Substitutions in a minibinder against an Elapinae armadillo repeat protein

The target was an armadillo repeat-containing domain-containing protein from Elapinae, possibly a single domain of it.

Target sequence: MLFEGNERTQVQVLKVLVNLSANPAMAEHLLNSQAPPLLSLFDGYINKDVLLRVLVFATNLTKSMRHDKGSAIHNRYNEDSIFSTLSDSSLYTQKLASLLHHHDAEIKEQVAKLIMQQC

Starting binder sequence: MSKAEKLFEKLVRGFRRLGKRFKLPKKDMREIIRIIRKEFKKNLGEDADELIRRLKRRAMRLYLKKLKKASQ

Predicted structure:
Amino acid sequence: MLFEGNERTQVQVLKVLVNLSANPAMAEHLLNSQAPPLLSLFDGYINKDVLLRVLVFATNLTKSMRHDKGSAIHNRYNEDSIFSTLSDSSLYTQKLASLLHHHDAEIKEQVAKLIMQQC
Amino acid sequence: MSKAEKLFEKLVRGFRRLGKRFKLPKKDMREIIRIIRKEFKKNLGEDADELIRRLKRRAMRLYLKKLKKASQ
């Protein structure tokens, strides 16, 4: 659905999502949203423009999760949410670990940043 | 314990937890921790929050450097 179009469409959608995720109120709304098949985009063979943007998107949302002190809402997020995918998914962890060995330096840097952010 | 010391120990604990979760090589983790601990001790007296943010960034860069070497 959200990520079912061709690569050009995926890039345009992700550009919008990256911009929205930089806004804390919008990031909270996104985290509450039912996850599209995001994890399919976290693969080393995915087009770099798509992969880098989905990594930046995840980075922005993870930053928002760390700064959300005014909201004690862990029970609000259901198991199908983007929040649950980024916080509790062992598949997500496995995909990030694999991407640490990506051939592209920009991808490796963004993945390392995202992982260290969880420190 | 000082504020800076509390923040640094939190950083080390977080970094170790990260290494366990992502199965990062223990040898590399120990080396990075040794390096940032040395820098921490050298810079006692700086603003604690700024020092810890700088140490976290340095740990990230050191880890990325090790990844580049591992990928040959």

All structures and binding effects described here were predicted by computation, not measured in a laboratory.

The first design combined Arg21→Gly, Met60→Leu and Leu67→Val in the binder, and these greatly weakened predicted binding. In the starting design, Arg21 on helix 1 had hydrogen-bonded to target Thr93 and Gln118, while Met60 and Leu67 on helix 3 had rested against target Lys113 and Met116, and Leu100, respectively. The variant yielded no reliable complex. Glycine cannot supply arginine's bonds, and valine reaches less far than leucine, so either may have contributed. The starting design was kept.

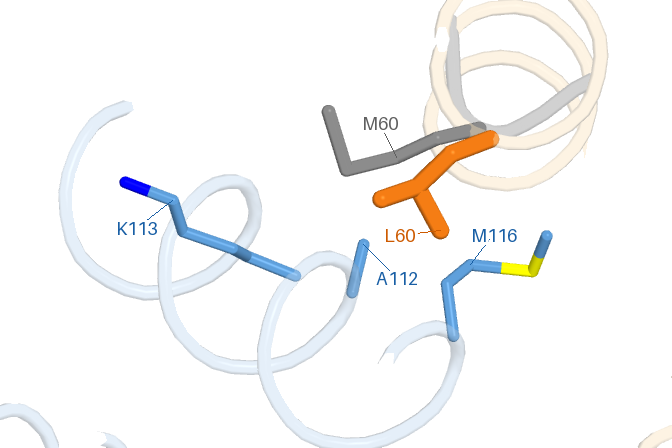
Met60→Leu near target Ala112, Lys113 and Met116, with the variant overlaid on the earlier pose; old side chains are gray, new ones orange and target residues blue. Only one of the repeated predictions is pictured each time, with dashes for its possible hydrogen bonds; the text follows the consensus of the predictions, so the two can differ.

Together, Phe22→Tyr, Lys68→Ala and Ser71→Thr boosted predicted binding greatly. The binder shifted on the target. Tyr22 on helix 1 kept the ring contacts with target Thr93, Ile115 and Gln118, exchanged Leu96 for Ala97, and added a hydrogen bond to Gln118. On helix 3, Lys68 had grazed target Lys108 and Ser71 had bonded to it; now Thr71 and the backbone of Ala68 both bonded to target His101. Binder Arg21 also gained a bond to the backbone of target Leu86. This new seating may explain the gain, though no single substitution could be credited. All three were carried forward.

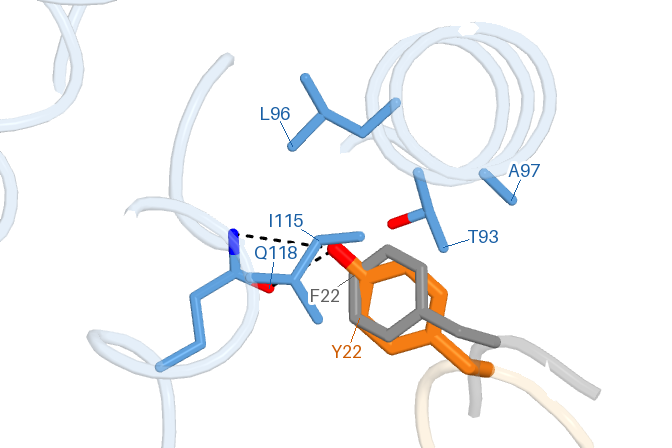
Phe22→Tyr beside target Thr93, Leu96, Ala97, Ile115 and Gln118.

For Arg21→Tyr, Tyr22→Phe and Leu64→Ile, the prediction was a large loss in affinity, and the design was discarded. No dependable pose emerged. A rigid tyrosine could hardly reproduce the hydrogen bonds of Arg21 to target Leu86, Thr93 and Gln118. Phe22 lacked the hydroxyl of tyrosine, and isoleucine altered the shape of a helix 3 side chain that had fitted against target Ala112, Ile115 and Met116.

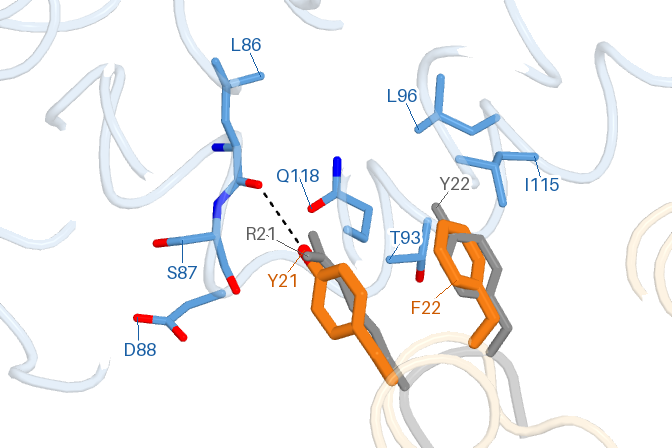
Arg21→Tyr and Tyr22→Phe near target Leu86, Thr93, Ile115 and Gln118.

Phe15→Met, Met60→Leu and Leu64→Arg rendered the modelled binder much less potent than the best design so far. On helix 1, Met15 kept phenylalanine's contact with target Cys119 but lost Met116. Leu60 still touched target Met116 and added Ala112. Arg64 formed a salt bridge with target Glu109 but gave up Ile115 and Met116. The new charge pair apparently did not repay the lost hydrophobic packing, and none of these substitutions was retained.

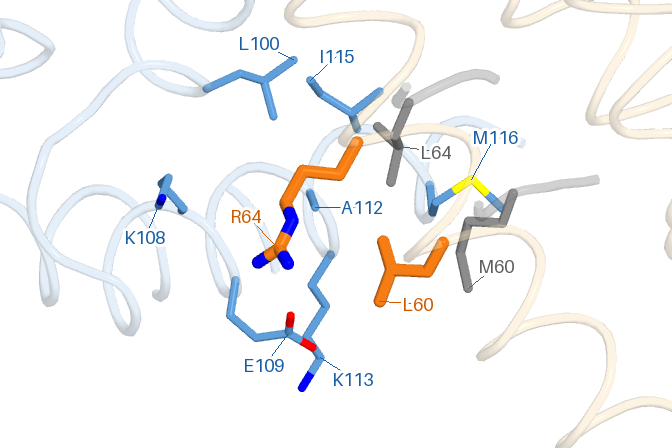
Leu64→Arg and Met60→Leu near target Glu109, Ala112, Ile115 and Met116.

In the design with Tyr22→Phe and Tyr63→Glu, the computed interaction was greatly weakened. No credible complex was obtained, and the pair was dropped. Phe22 could not hydrogen-bond to target Gln118, although the starting design had docked with that residue. Tyr63 on helix 3 had only brushed target Ile115 and Met116, but placing a charge beside these nonpolar side chains may have been costly.

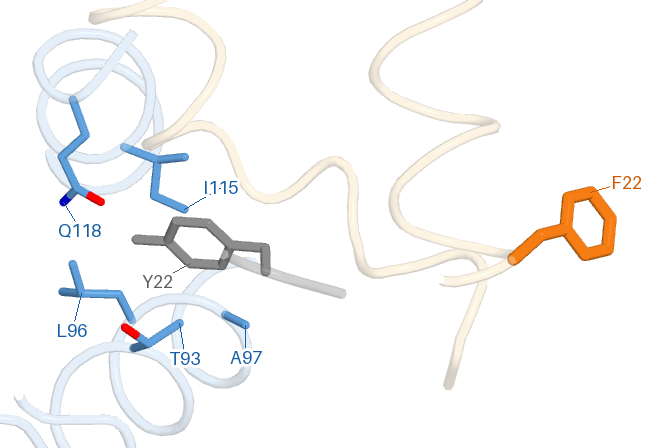
Tyr22→Phe near target Thr93, Ile115 and Gln118, with the variant overlaid on the earlier pose.

Given Leu18→Asn and Arg21→Tyr, the next design was expected to bind far less well than the best design so far. Leu18 on helix 1 had nestled against target Ile115, Met116, Gln118 and Cys119, a largely nonpolar surface offering few partners for asparagine's amide. With arginine's bonds also removed, the variant found no convincing pose and was set aside.

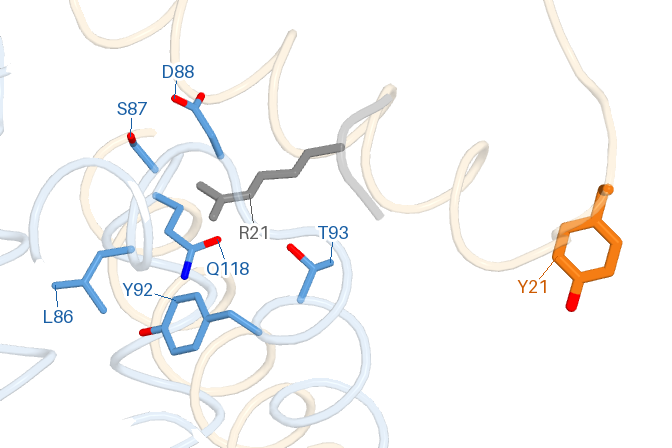
Arg21→Tyr near target Leu86, Ser87, Thr93 and Gln118, with the variant overlaid on the earlier pose.

Lys20→Arg and Lys65→Glu improved predicted binding. Neither position, on helix 1 and helix 3 respectively, touched the target consistently before or after. Binder Tyr63 settled more firmly against target Met116, but the contacts did not otherwise explain the gain. Both substitutions entered the best design so far.

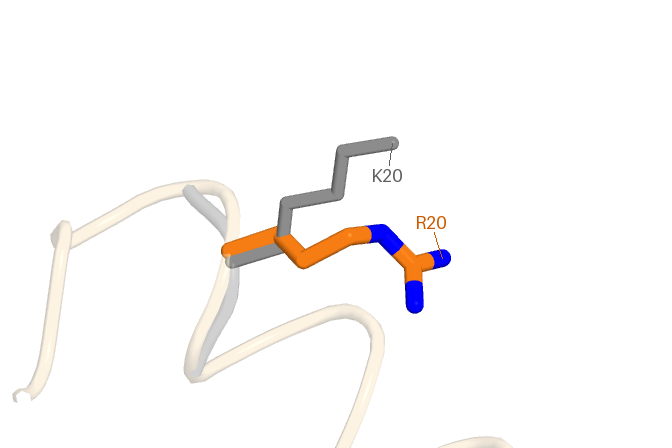
Lys20→Arg, with no target residue close enough to be drawn.

The effect of Arg21→Lys and Thr71→Gln was to reduce predicted binding sharply, so neither was kept. Lys21 preserved contact with target Thr93 and the bond to Gln118, but lost Ser87 and the bond to the Leu86 backbone. Gln71 bonded to target His101 as threonine had, while losing Ala97. Hydrophobic contacts elsewhere were reshuffled. Lysine's single amino group probably could not bridge as many partners as arginine's broad guanidinium group, although that substitution was not tested alone.

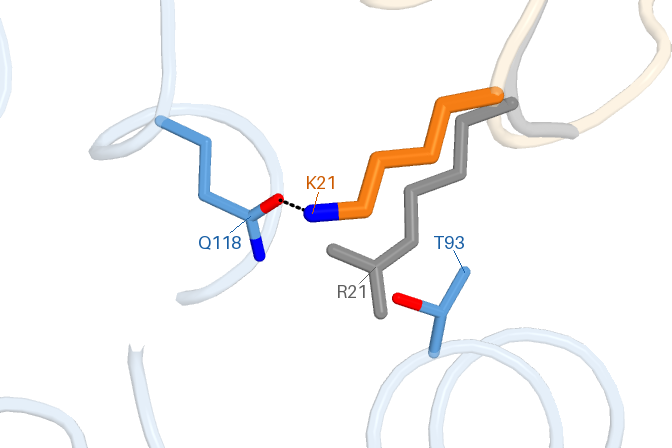
Arg21→Lys beside target Thr93 and Gln118, with the old binder overlaid on the new pose.

Gly14→Ser and Met60→Ser gave a probable gain in computed affinity. Gly14 on helix 1 had scarcely reached target Cys119, whereas serine lay against it. Ser60 remained in contact with target Met116 despite its smaller size. Binder Phe15 also packed against Met116, while Leu18 lost target Cys119. Serine may have filled a small gap at position 14 or relieved crowding at position 60. Both substitutions were carried forward.

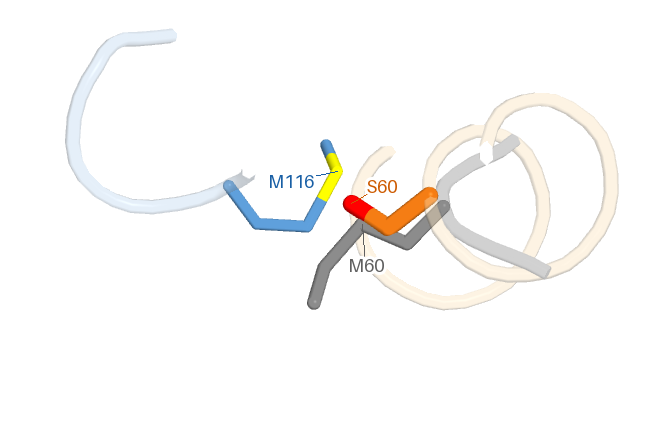
Met60→Ser beside target Met116.

Leu18→Ala, Tyr22→Gln and Ser60→Met made the binder far less potent in the prediction, and it adopted a different pose. Ala18 made no lasting contact where leucine had met target Met116 and Gln118. Gln22 left target Thr93, Ile115 and Gln118 for Ala97 and hydrogen bonds to Ser98 and His101, while Met60 moved from target Met116 to Asp88 and Thr93. Removing two bulky side chains probably unseated helix 1. The design was rejected.

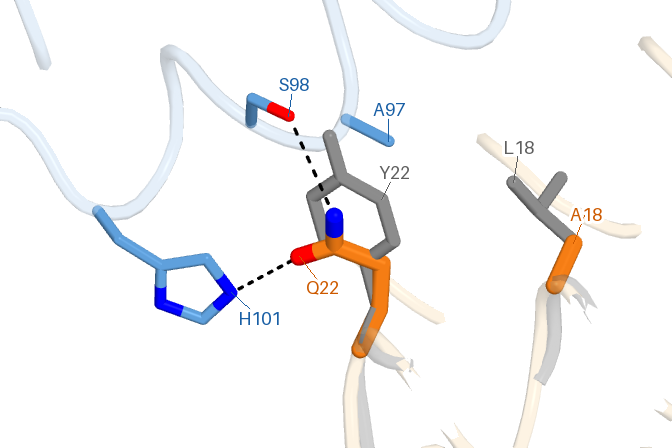
Tyr22→Gln and Leu18→Ala with target Ala97, Ser98 and His101, and the old binder overlaid on the new pose.

With Arg21→His and Gln72→Phe, the modelled interaction was severely weakened. No trustworthy pose remained, and neither substitution was adopted. Histidine was probably too short to span target Leu86 and Gln118 as arginine had. Gln72, just beyond helix 3, had leaned on target His101, and the effect of its replacement could not be separated.

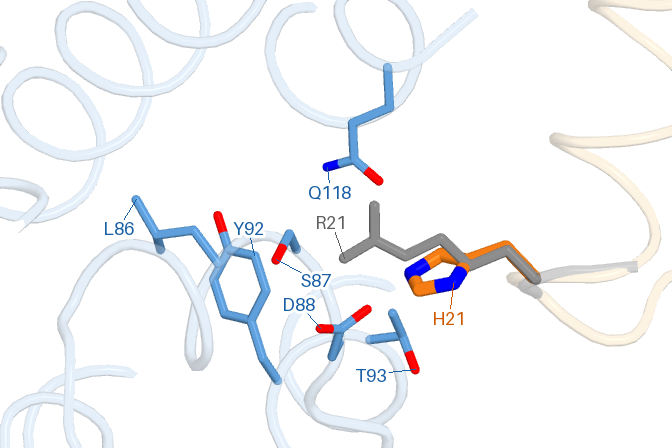
Arg21→His near target Leu86, Ser87, Thr93 and Gln118, with the variant overlaid on the earlier pose.

Given Tyr22→Phe and Met29→Leu, the design was expected to bind about as well as the best design so far. Phe22 lost the hydrogen bond to target Gln118 but kept the ring contacts and added Leu96. Position 29 on helix 2 had no sustained target contact with either residue. Binder Leu64 and Ala68 picked up target Leu100. The ring at position 22 thus seemed more important than its hydroxyl, suggesting that earlier losses involving Phe22 arose from the accompanying substitutions. Tyr22 and Met29 stayed.

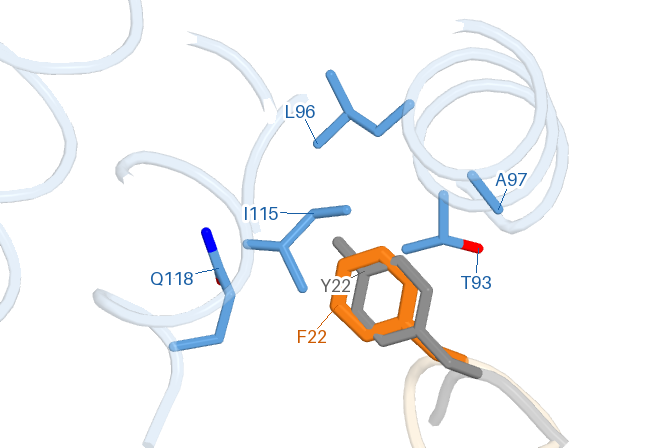
Tyr22→Phe beside target Thr93, Leu96, Ile115 and Gln118.

Phe15→Tyr and Leu64→Tyr weakened predicted binding substantially and were not retained. Tyr15 still touched target Cys119, and Tyr64 kept Ala112 and reached Leu100, but both lost Met116. These larger, more polar side chains may have fitted poorly around the target's methionine.

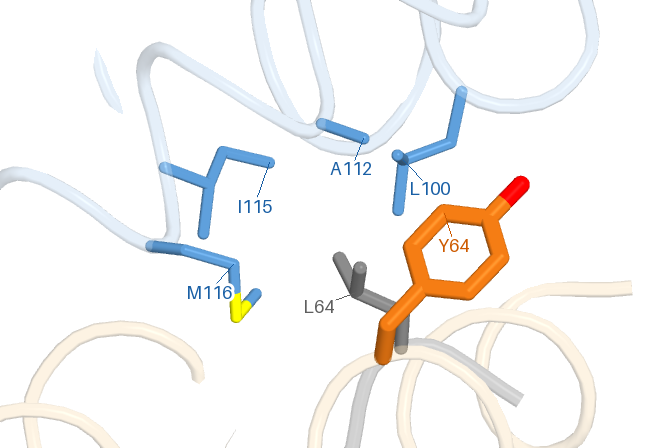
Leu64→Tyr near target Leu100, Ala112, Ile115 and Met116.

Arg21→Gly and Leu67→Ala reduced computed binding drastically, leaving no reliable complex. Glycine removed the side chain that had bonded to target Leu86 and Gln118, and alanine was probably too small to cover target Leu100 and Ile115 as leucine had. The best design so far was unchanged.

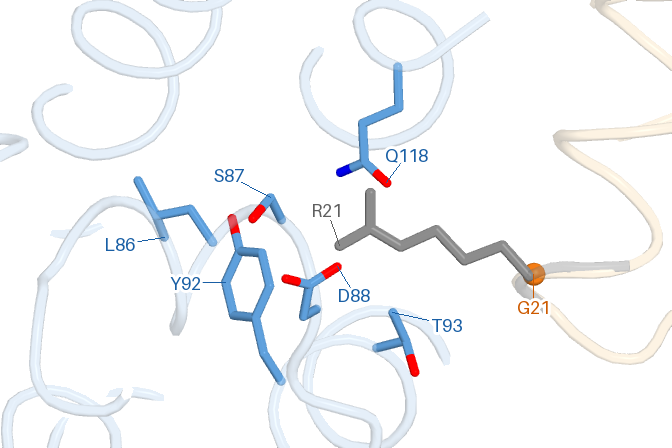
Arg21→Gly near target Leu86, Ser87, Thr93 and Gln118, with the variant overlaid on the earlier pose.

Tyr22→Phe with Thr71→Asn probably made no real difference to predicted affinity. Phe22 again traded its bond to target Gln118 for contact with Leu96, and Asn71 touched target Ala97 instead of bonding to His101. Binder Leu64 gained target Ile115, and Ala68 gained Leu100, so added packing may have offset the two lost bonds. Tyr22 and Thr71 were kept.

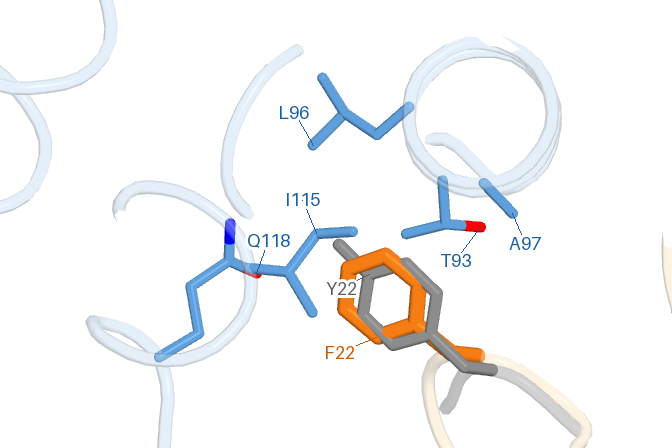
Tyr22→Phe among target Thr93, Leu96, Ala97, Ile115 and Gln118.

Leu64→Asp, Ala68→Glu and Gln72→Leu rendered the modelled binder much less potent, with no settled pose. Aspartate put a charge where leucine had met target Ala112 and Met116, which was probably unfavorable. The other two substitutions altered residues that had touched target His101, Ala68 through a backbone hydrogen bond. All three were discarded.

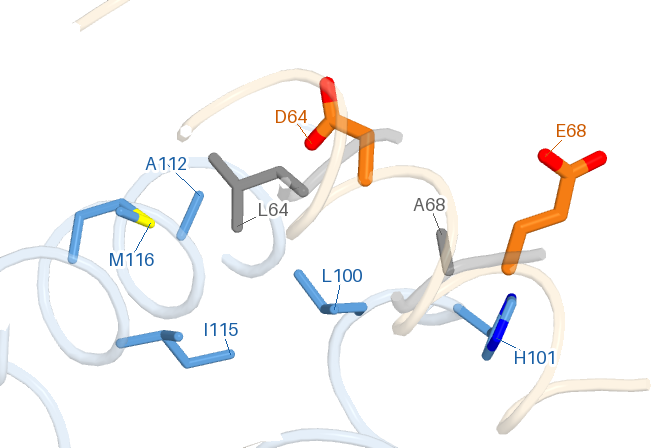
Leu64→Asp and Ala68→Glu near target Leu100, His101, Ala112 and Met116, with the variant overlaid on the earlier pose.

In the design carrying Leu18→Asn, Leu67→Ala and Gln72→His, the predicted interaction was greatly weakened. No dependable complex formed, and the design was dropped. Leu18 had covered target Met116 and Gln118, and Leu67 had covered Leu100 and Ile115, so both helices probably lost hydrophobic support at once. The contribution of His72, replacing a contact with target His101, remained unknown.

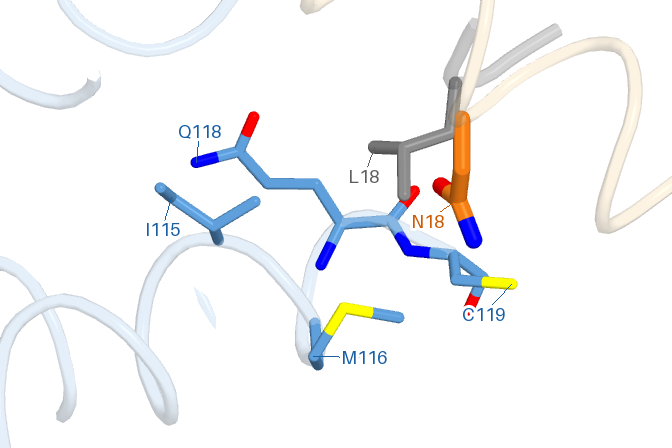
Leu18→Asn near target Ile115, Met116, Gln118 and Cys119, with the variant overlaid on the earlier pose.

Given Phe15→Tyr and Leu64→Glu, the design was expected to fall short of the best design so far. Tyr15 kept target Met116 and Cys119, but Glu64 left Ala112 and Met116 for Lys113 and lay near the like-charged Glu109. The binder shifted, and its Arg21 lost target Leu86 and Ser87. Repulsion and lost packing plausibly contributed, although the loss was smaller than when Tyr64 accompanied Tyr15. Neither substitution was kept.

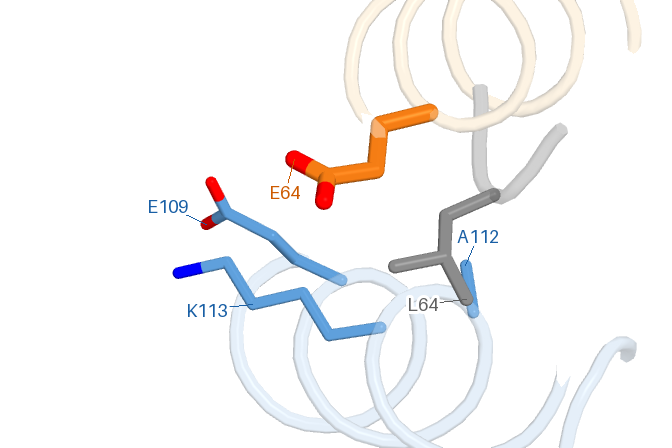
Leu64→Glu near target Glu109, Ala112 and Lys113, with the old binder overlaid on the new pose.

The best design overall carried Gly14→Ser, Lys20→Arg, Phe22→Tyr, Met60→Ser, Lys65→Glu, Lys68→Ala and Ser71→Thr. It was predicted to bind far better than the starting design, with a confidently modelled interface.

Final binder sequence: MSKAEKLFEKLVRSFRRLGRRYKLPKKDMREIIRIIRKEFKKNLGEDADELIRRLKRRASRLYLEKLAKATQ

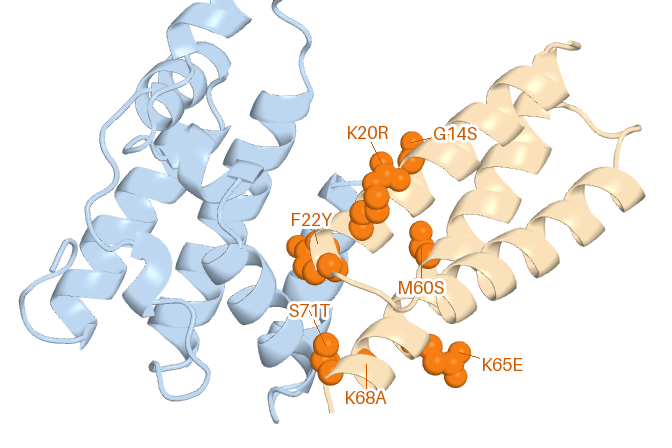
The whole final complex, with the target pale blue, the binder pale orange and side chains that differ from the start shown as orange spheres.

The predictions favored a hydrophobic center with hydrogen bonds at its edges, although every design combined substitutions and individual preferences remained inferences. On binder helix 1, they favored Phe15 and Leu18 against target Met116, an aromatic ring at position 22 against target Thr93, Ile115 and Gln118, and Arg21 bridging the target's Leu86 backbone and Gln118. Either tyrosine or phenylalanine served at position 22, whereas every design that replaced Arg21, even with lysine, fared much worse.

On helix 3, they favored Leu64 against target Ala112 and Met116, and Leu67 against target Leu100 and Ile115. Small residues suited binder positions 14 and 60, beside target Cys119 and Met116. Ala68 and Thr71 bonded to target His101, though the Thr71 bond appeared dispensable. The predictions argued against shortening the leucines at binder positions 18 and 67, making position 18 polar, or placing a charge or a bulky ring at position 64, even when that substitution offered a new salt bridge.